# Interface substitutions in a minibinder against a Pseudomonadota hydrolase

The target was a hydrolase from Pseudomonadota, and the sequence used may represent a single domain of the enzyme. Its binding site was mostly helical and combined exposed prolines and alanines, a cluster of basic side chains, and a patch of aromatic and aliphatic residues. The binder was a 69-residue miniprotein that met this surface with two helices. All structures and binding outcomes described here were computed, and none was measured.

Target sequence: MLSGRRLDLLDPAPHDIAVADIAHGLARVARWNGQTRGPHVFSVAQHSLLVEAVGRHIAPGCTAADSLELLLHDAPEYVVGDIISPLKAAIGDAYRGVELRLLAAIRRRFGLAEPSPTLAALVKRADRCAAHLEAVRLAGFAPDEAALYFGQAADLPDPVLALAEPWPTAEAEARFLDRFQDLCRT

Starting binder sequence: QEEIEKYLNFLNKKDDALDDKRDYLMYLQSRVGDGDEEEARIIAEALRFVAYLMEIVMKEKDILIKALQ

Modelled complex:
Amino acid sequence: MLSGRRLDLLDPAPHDIAVADIAHGLARVARWNGQTRGPHVFSVAQHSLLVEAVGRHIAPGCTAADSLELLLHDAPEYVVGDIISPLKAAIGDAYRGVELRLLAAIRRRFGLAEPSPTLAALVKRADRCAAHLEAVRLAGFAPDEAALYFGQAADLPDPVLALAEPWPTAEAEARFLDRFQDLCRT
Amino acid sequence: QEEIEKYLNFLNKKDDALDDKRDYLMYLQSRVGDGDEEEARIIAEALRFVAYLMEIVMKEKDILIKALQ
Repeated sequence: MLSGRRLDLLDPAPHDIAVADIAHGLARVARWNGQTRGPHVFSVAQHSLLVEAVGRHIAPGCTAADSLELLLHDAPEYVVGDIISPLKAAIGDAYRGVELRLLAAIRRRFGLAEPSPTLAALVKRADRCAAHLEAVRLAGFAPDEAALYFGQAADLPDPVLALAEPWPTAEAEARFLDRFQDLCRT
Repeated sequence: QEEIEKYLNFLNKKDDALDDKRDYLMYLQSRVGDGDEEEARIIAEALRFVAYLMEIVMKEKDILIKALQ
């Protein structure tokens, strides 16, 4: 579609997946339904960079492959978008199945193994920490509300905290691509 | 060690389901009108219960991850 590629959501093929399409799409998917402060939306592309940085902070021994798993964990949203909760709940296991198959195709495209249970737990932890930070800094949640919904805040250094300040779409896209390319060279 | 990883994977799947439930409940909470105080209360109680389950799952995962080290 955007790149002229056709992706079959029921049987996604790795050869139909390009990182440029992922970066372009994720930079245009808004977190929090766009209900964030400031002149720029907080994109899923930027969220993915935040999650990867949080994961590296929590687990400093992350390999490049671990960092790619963190960076790409929401990559299926370049196709399926940020589906609102009532539709997701109504579709249930079918939606999760589509998302999981697409993520598996993305992993195959980029030579990533299925994550170990420990790596999958790190991704979940990092994603919740990122959501907590975003909720408090961008989406108007009180800290105790964010803790209730997303778990405890992590003690994050300033360079990681700075990733929660929304960028223009083109910057988010470019930085996602740059980080992906950096991790592939490692 | 294989059984620990299997149970950790089970807990990861439970966490995914808990995240979905939290997201749905937050959506319902955002849609409740000011005049629907009882519905707001029920949704808030459900969110607290989900948060409690998430904490339990997190603590169990921490134990299993430590055992794998």

In the starting model, the binder's first helix ran from target P117, past the basic residues R96, K124 and R128, to the aromatic group of F141, Y149 and F150 and the nearby P86. Its second helix lay against target A121, R128, L148 and Y149. Each mutant was made from the running best and compared with it.

## The second helix

For this binder, I65K was predicted to hinder binding severely. Binder I65 had only grazed target T118 and A121, yet with lysine in its place no reliable bound arrangement was found. A charged group may be poorly tolerated beside these small, uncharged residues, although such light contacts hardly explain the size of the loss. The starting design remained the running best.

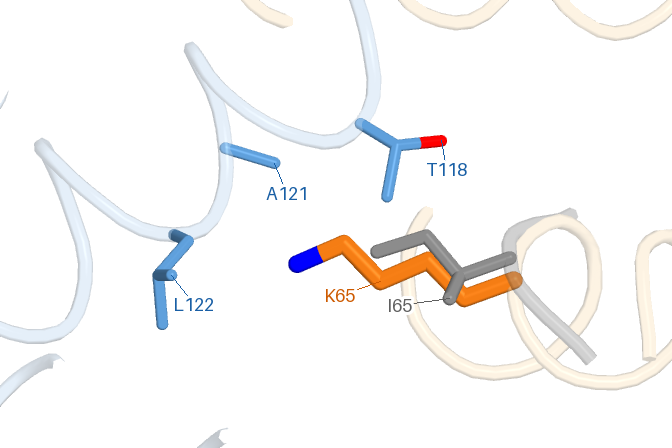
Binder I65K, laid onto the earlier design's pose, is shown with the old side chain in gray, the new one in orange, and target T118, A121 and L122 in blue. The close-ups each come from a single predicted structure, whose polar contacts are dashed; the text goes by what most predictions agree on, which may be fewer bonds.

The next substitution was L47M, which raised the predicted affinity relative to the running best. Binder L47 had rested against target Y149, whereas methionine reached both Y149 and its neighbour L148. Methionine is longer and more flexible than leucine while remaining nonpolar, which probably let it cover more of this hydrophobic patch. L47M was carried forward.

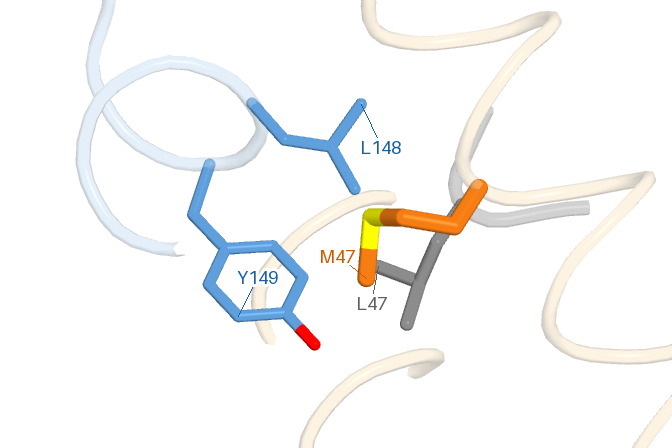
Binder L47M is shown beside target L148 and Y149.

With M54E present, the binder's modelled hold on the target loosened greatly. Binder M54 had lain against target R128, and the glutamate mutant could not be placed on the target with any certainty. An acid might seem a natural partner for arginine, but arginine also offers a hydrocarbon stem and a flat face for packing. The result suggested that this position needed nonpolar contact more than an opposite charge, and methionine was retained.

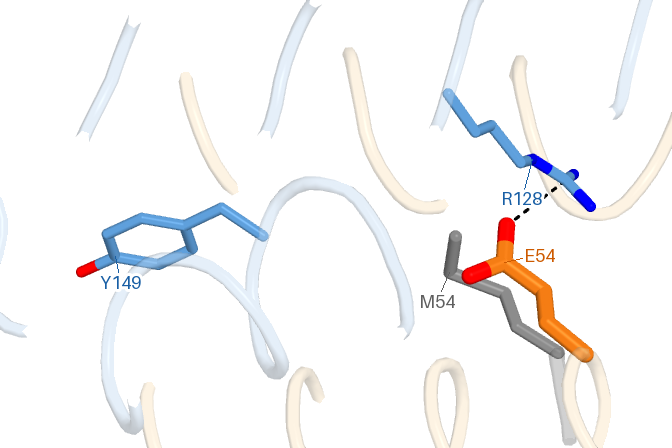
Binder M54E is shown with target R128 and Y149.

## The margins of the site

What E5R produced was essentially unaltered predicted binding. Binder E5, near the start of the first helix, made only glancing contact with target P117, and arginine did the same. The tolerance of a charge reversal suggested that this side chain faced mainly solvent. The substitution was not kept.

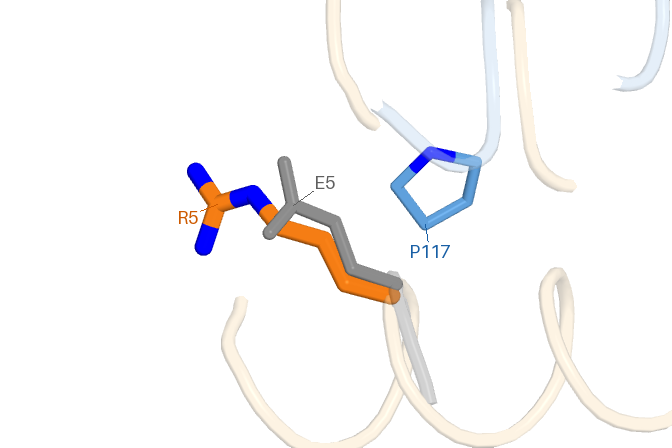
Binder E5R is shown near target P117.

For this binder, R48K was approximately neutral in its computed effect on binding. Both arginine and lysine merely brushed target L148 from the second helix. The exchange preserved the positive charge and had little contact to disturb, and the running best stayed as it was.

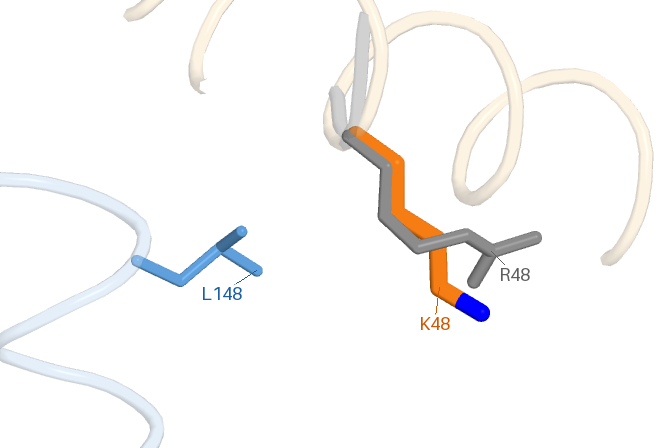
Binder R48K is shown near target L148.

## Around target R128

Relative to the running best, R22K sharply lowered the predicted affinity. Binder R22, in the first helix, had donated a hydrogen bond to the backbone of target Y149 and lain against Y149 and F150, despite the like charge of target R128 nearby. Lysine kept the hydrogen bond and the Y149 contact but no longer reached F150. Binder M26 also lost target F150, and binder M54 lost target R128. Positive charge was apparently not enough, and the broad, flat guanidinium group may have supplied packing that an amine could not. Arginine was retained.

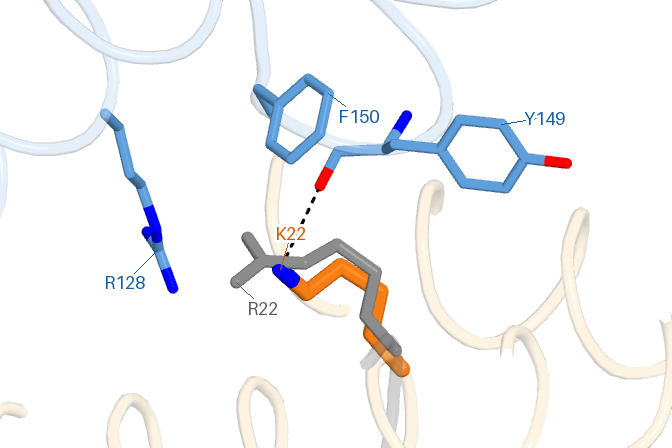
Binder R22K is shown with target R128, Y149 and F150.

Once K61R was introduced, the binder's predicted grip on the target weakened markedly. Binder K61, in the second helix, had rested on target A121. Arginine preserved that contact but brought its charge close to target R128. Elsewhere, binder L8, D19 and M54 lost their packing against target T118, K124 and R128, respectively. The larger head group may have fitted this position less well than lysine, with repulsion adding to the disturbance. The mutant was discarded.

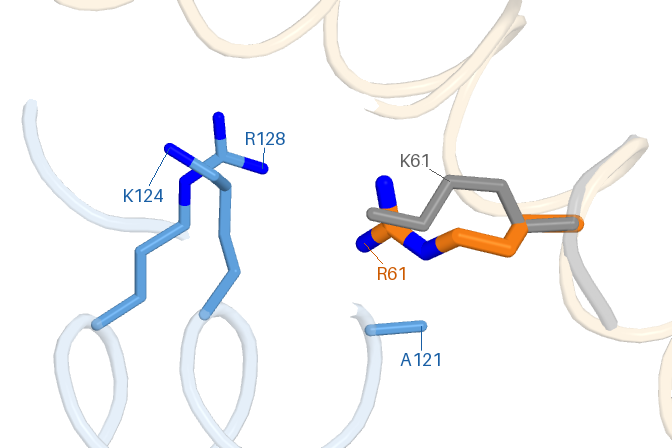
Binder K61R is shown with target A121, K124 and R128.

R22G produced far weaker binding in the model. Glycine made no persistent contact with the target, so both the hydrogen bond to the target Y149 backbone and the packing against Y149 and F150 disappeared. Glycine also tends to destabilize helices, which may have compounded the loss. As with lysine, a large penalty accompanied separation from target F150, and binder R22 was again kept.

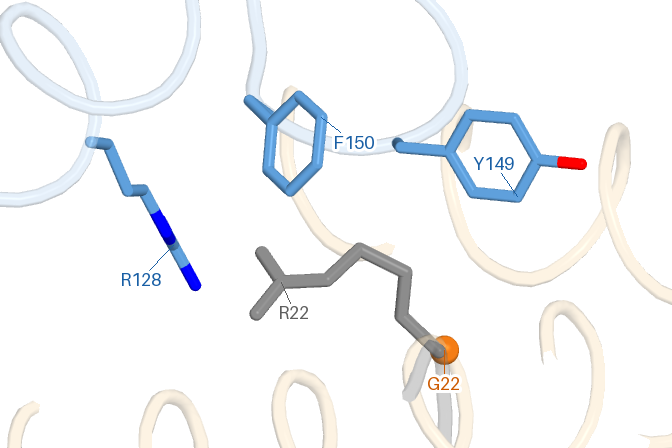
Binder R22G is shown with target R128, Y149 and F150.

## The surface at target S85 and P86

For this binder, D23N was predicted to impair binding heavily. Binder D23 had only skimmed target S85, and asparagine formed no lasting contact. The effects spread further, as binder M26 parted from target F141, binder Y27 from target P86, and binder A51 from target L148. The carboxylate may have helped to position the first helix against a generally basic site, but its direct contact did not account for so large an effect. Aspartate stayed in place.

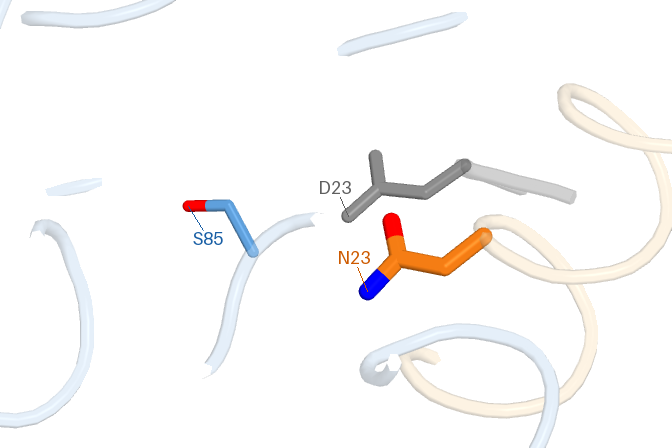
Binder D23N is shown beside target S85.

With Y27F, the computed affinity was neither appreciably raised nor lowered. Phenylalanine sat against target P86 just as binder Y27 had done. Aromatic rings pack well against proline, and the comparison suggested that the ring supplied this contact while the hydroxyl added little. The running best kept its tyrosine.

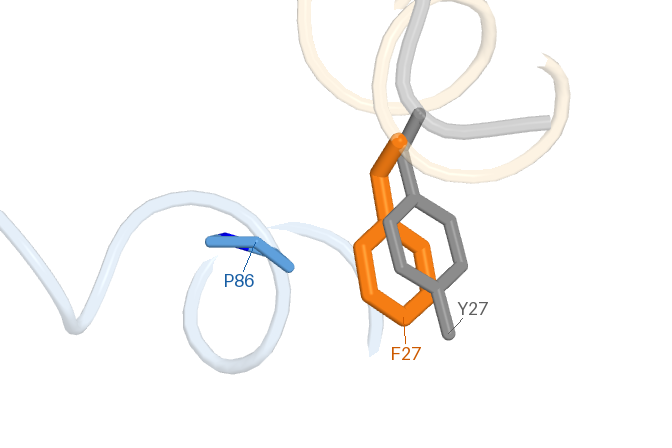
Binder Y27F is shown against target P86.

## Along the target helix from P117 to R128

With D15S present, the binder's predicted hold on the target tightened. Binder D15 had formed a salt bridge with target R128, whereas serine only lightly touched target K124. The new contacts appeared on the second helix, where binder M58 settled against target R125 and binder D62 formed a salt bridge with the same arginine, while binder K61 eased away from target A121. A smaller, neutral residue may have allowed a shift that was worth more than the original ion pair, particularly as binder D19 still paired with target R128. D15S was carried forward alongside L47M.

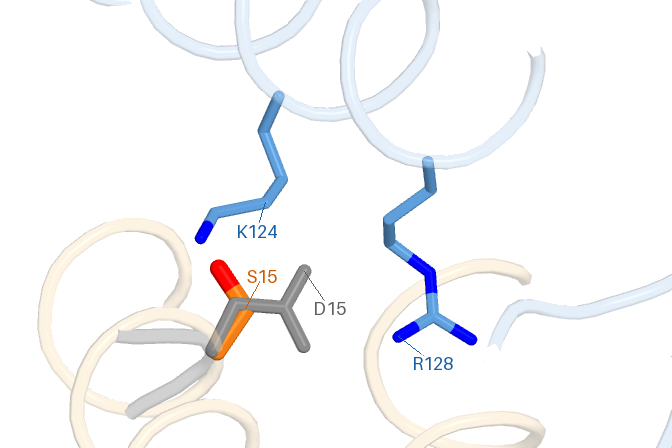
Binder D15S is shown with target K124 and R128.

What K61Q produced was much weaker predicted binding. In the running best, binder K61 lay at the fringe of target A121 and K124, and glutamine retained only a faint contact with A121. Hydrogen bonds appeared from binder S15 to target R128 and from binder D23 to target S85, but binder R22 lost target F150 and binder M26 lost target F141. Since both arginine and glutamine fared badly, lysine's combination of charge and slender shape may have mattered, although its sparse contacts did not reveal why. The substitution was rejected.

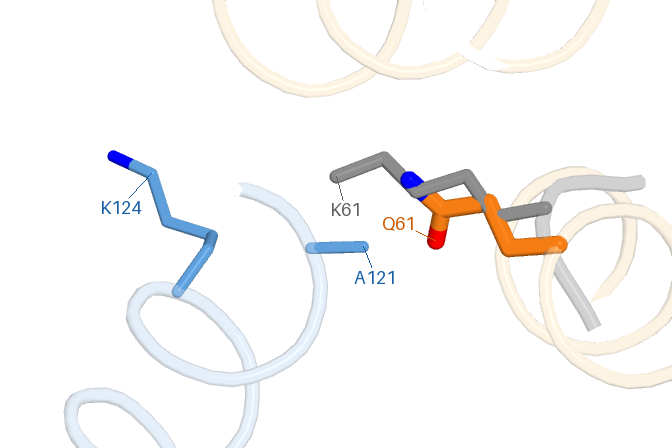
Binder K61Q is shown with target A121 and K124.

For this binder, L8A strongly hindered modelled binding. Binder L8 had covered target P117 and T118, while alanine reached only P117. Binder E5 gained packing against target P117 and hydrogen bonds to target T118. Further along, however, binder D16 lost its salt bridge with target K124, and binder R22 and M26 lost target F150 and F141, respectively. Leucine's bulk probably acted as a spacer that kept the rest of the helix aligned, and it was retained.

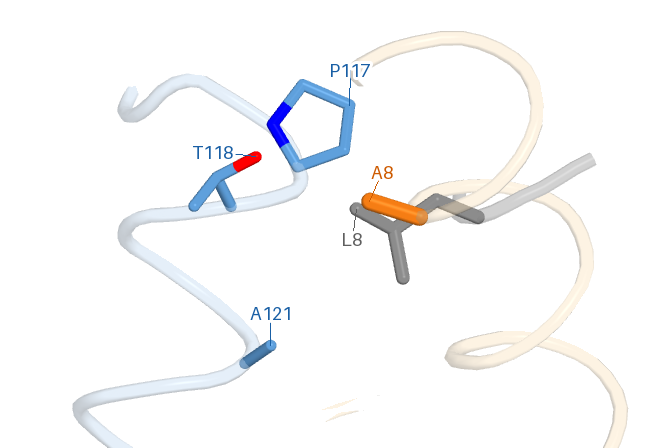
Binder L8A is shown with target P117, T118 and A121.

## The patch from target L148 to F150

A51Q lowered the predicted affinity relative to the running best. Binder A51 had fitted against target L148. Glutamine maintained that contact and added a hydrogen bond to target R128, while binder R48 also came to rest on L148. The added contacts did not explain the decline, though confining a long polar side chain where a methyl group had sufficed may have carried a cost. Alanine was kept.

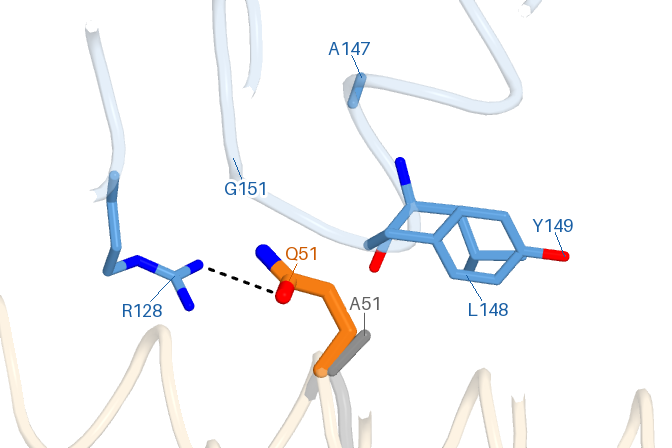
Binder A51Q is shown among target R128, A147, L148, Y149 and G151.

With R22F in place, the binder's computed hold on the target loosened. Phenylalanine preserved packing against target Y149 and F150 and removed the like charge near target R128, but it could not donate the hydrogen bond to the Y149 backbone. Binder D19 lost its salt bridge with target R128 and approached the similarly charged target D127. Binder M26 exchanged target Y149 for W32, binder R48 gained target L148, and binder L8 lost target T118. The penalty was milder than those of lysine and glycine against the earlier running best, suggesting that a flat ring replaced part of arginine's role. The substitution was not adopted.

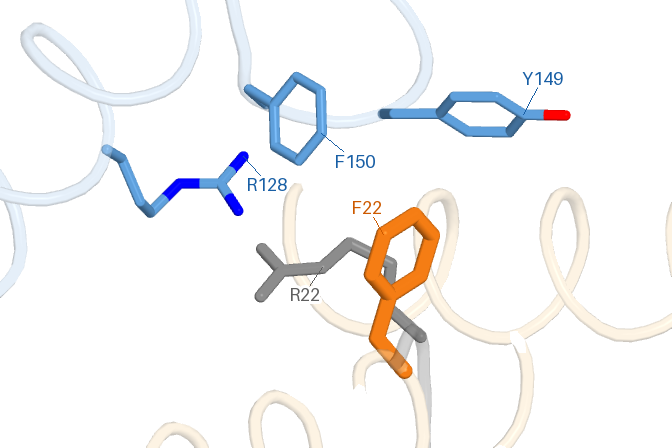
Binder R22F is shown with target R128, Y149 and F150.

## The interface as a whole

The best design overall was L47M/D15S. It was predicted to bind far better than the starting design, and its interface was modelled with confidence.

Final binder sequence: QEEIEKYLNFLNKKSDALDDKRDYLMYLQSRVGDGDEEEARIIAEAMRFVAYLMEIVMKEKDILIKALQ

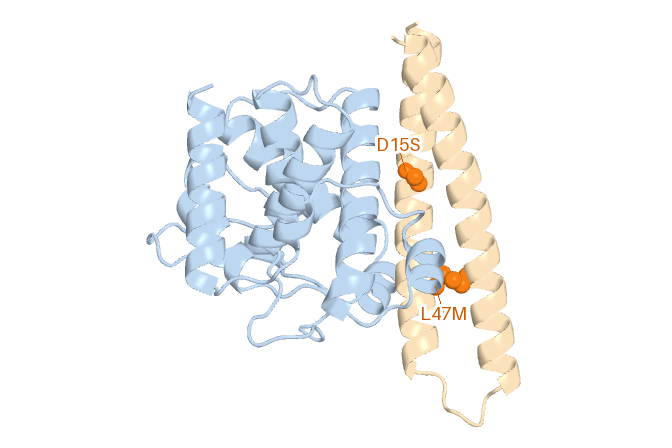
The final complex is shown with the target in pale blue, the binder in pale orange, and the substituted binder side chains S15 and M47 as orange spheres.

The predictions favored close coverage of the target's hydrophobic patch at F141, L148, Y149 and F150. On the binder, this meant arginine at position 22 for both packing and a hydrogen bond to the target backbone, methionines at 26 and 47, and a small alanine at 51. On either side, they favored bulky aliphatic residues at binder positions 8 and 65, near target P117 and T118, and accepted tyrosine or phenylalanine at 27 against target P86.

At the target's basic cluster, the favored design placed binder D16 against R96 and K124, binder D19 against K124 and R128, and binder D62 against R125, with binder M54 and M58 lying along the arginines R128 and R125. The roles of binder D16, D19, M26, M58 and D62 rested on modelled contacts alone, as did the hydrogen bonds from binder N12 and Q29, since none was substituted. Serine was preferred to aspartate at binder position 15, while D23 and K61 were worth preserving despite their light contacts.

The predictions disfavored a charged residue in place of binder M54 or I65, truncation at 8 or 22, and a longer polar side chain at 51, whereas the exchanges at 5 and 48 made little difference. Additional hydrogen bonds did not rescue predicted binding in mutants that lost packing against the target's aromatic residues.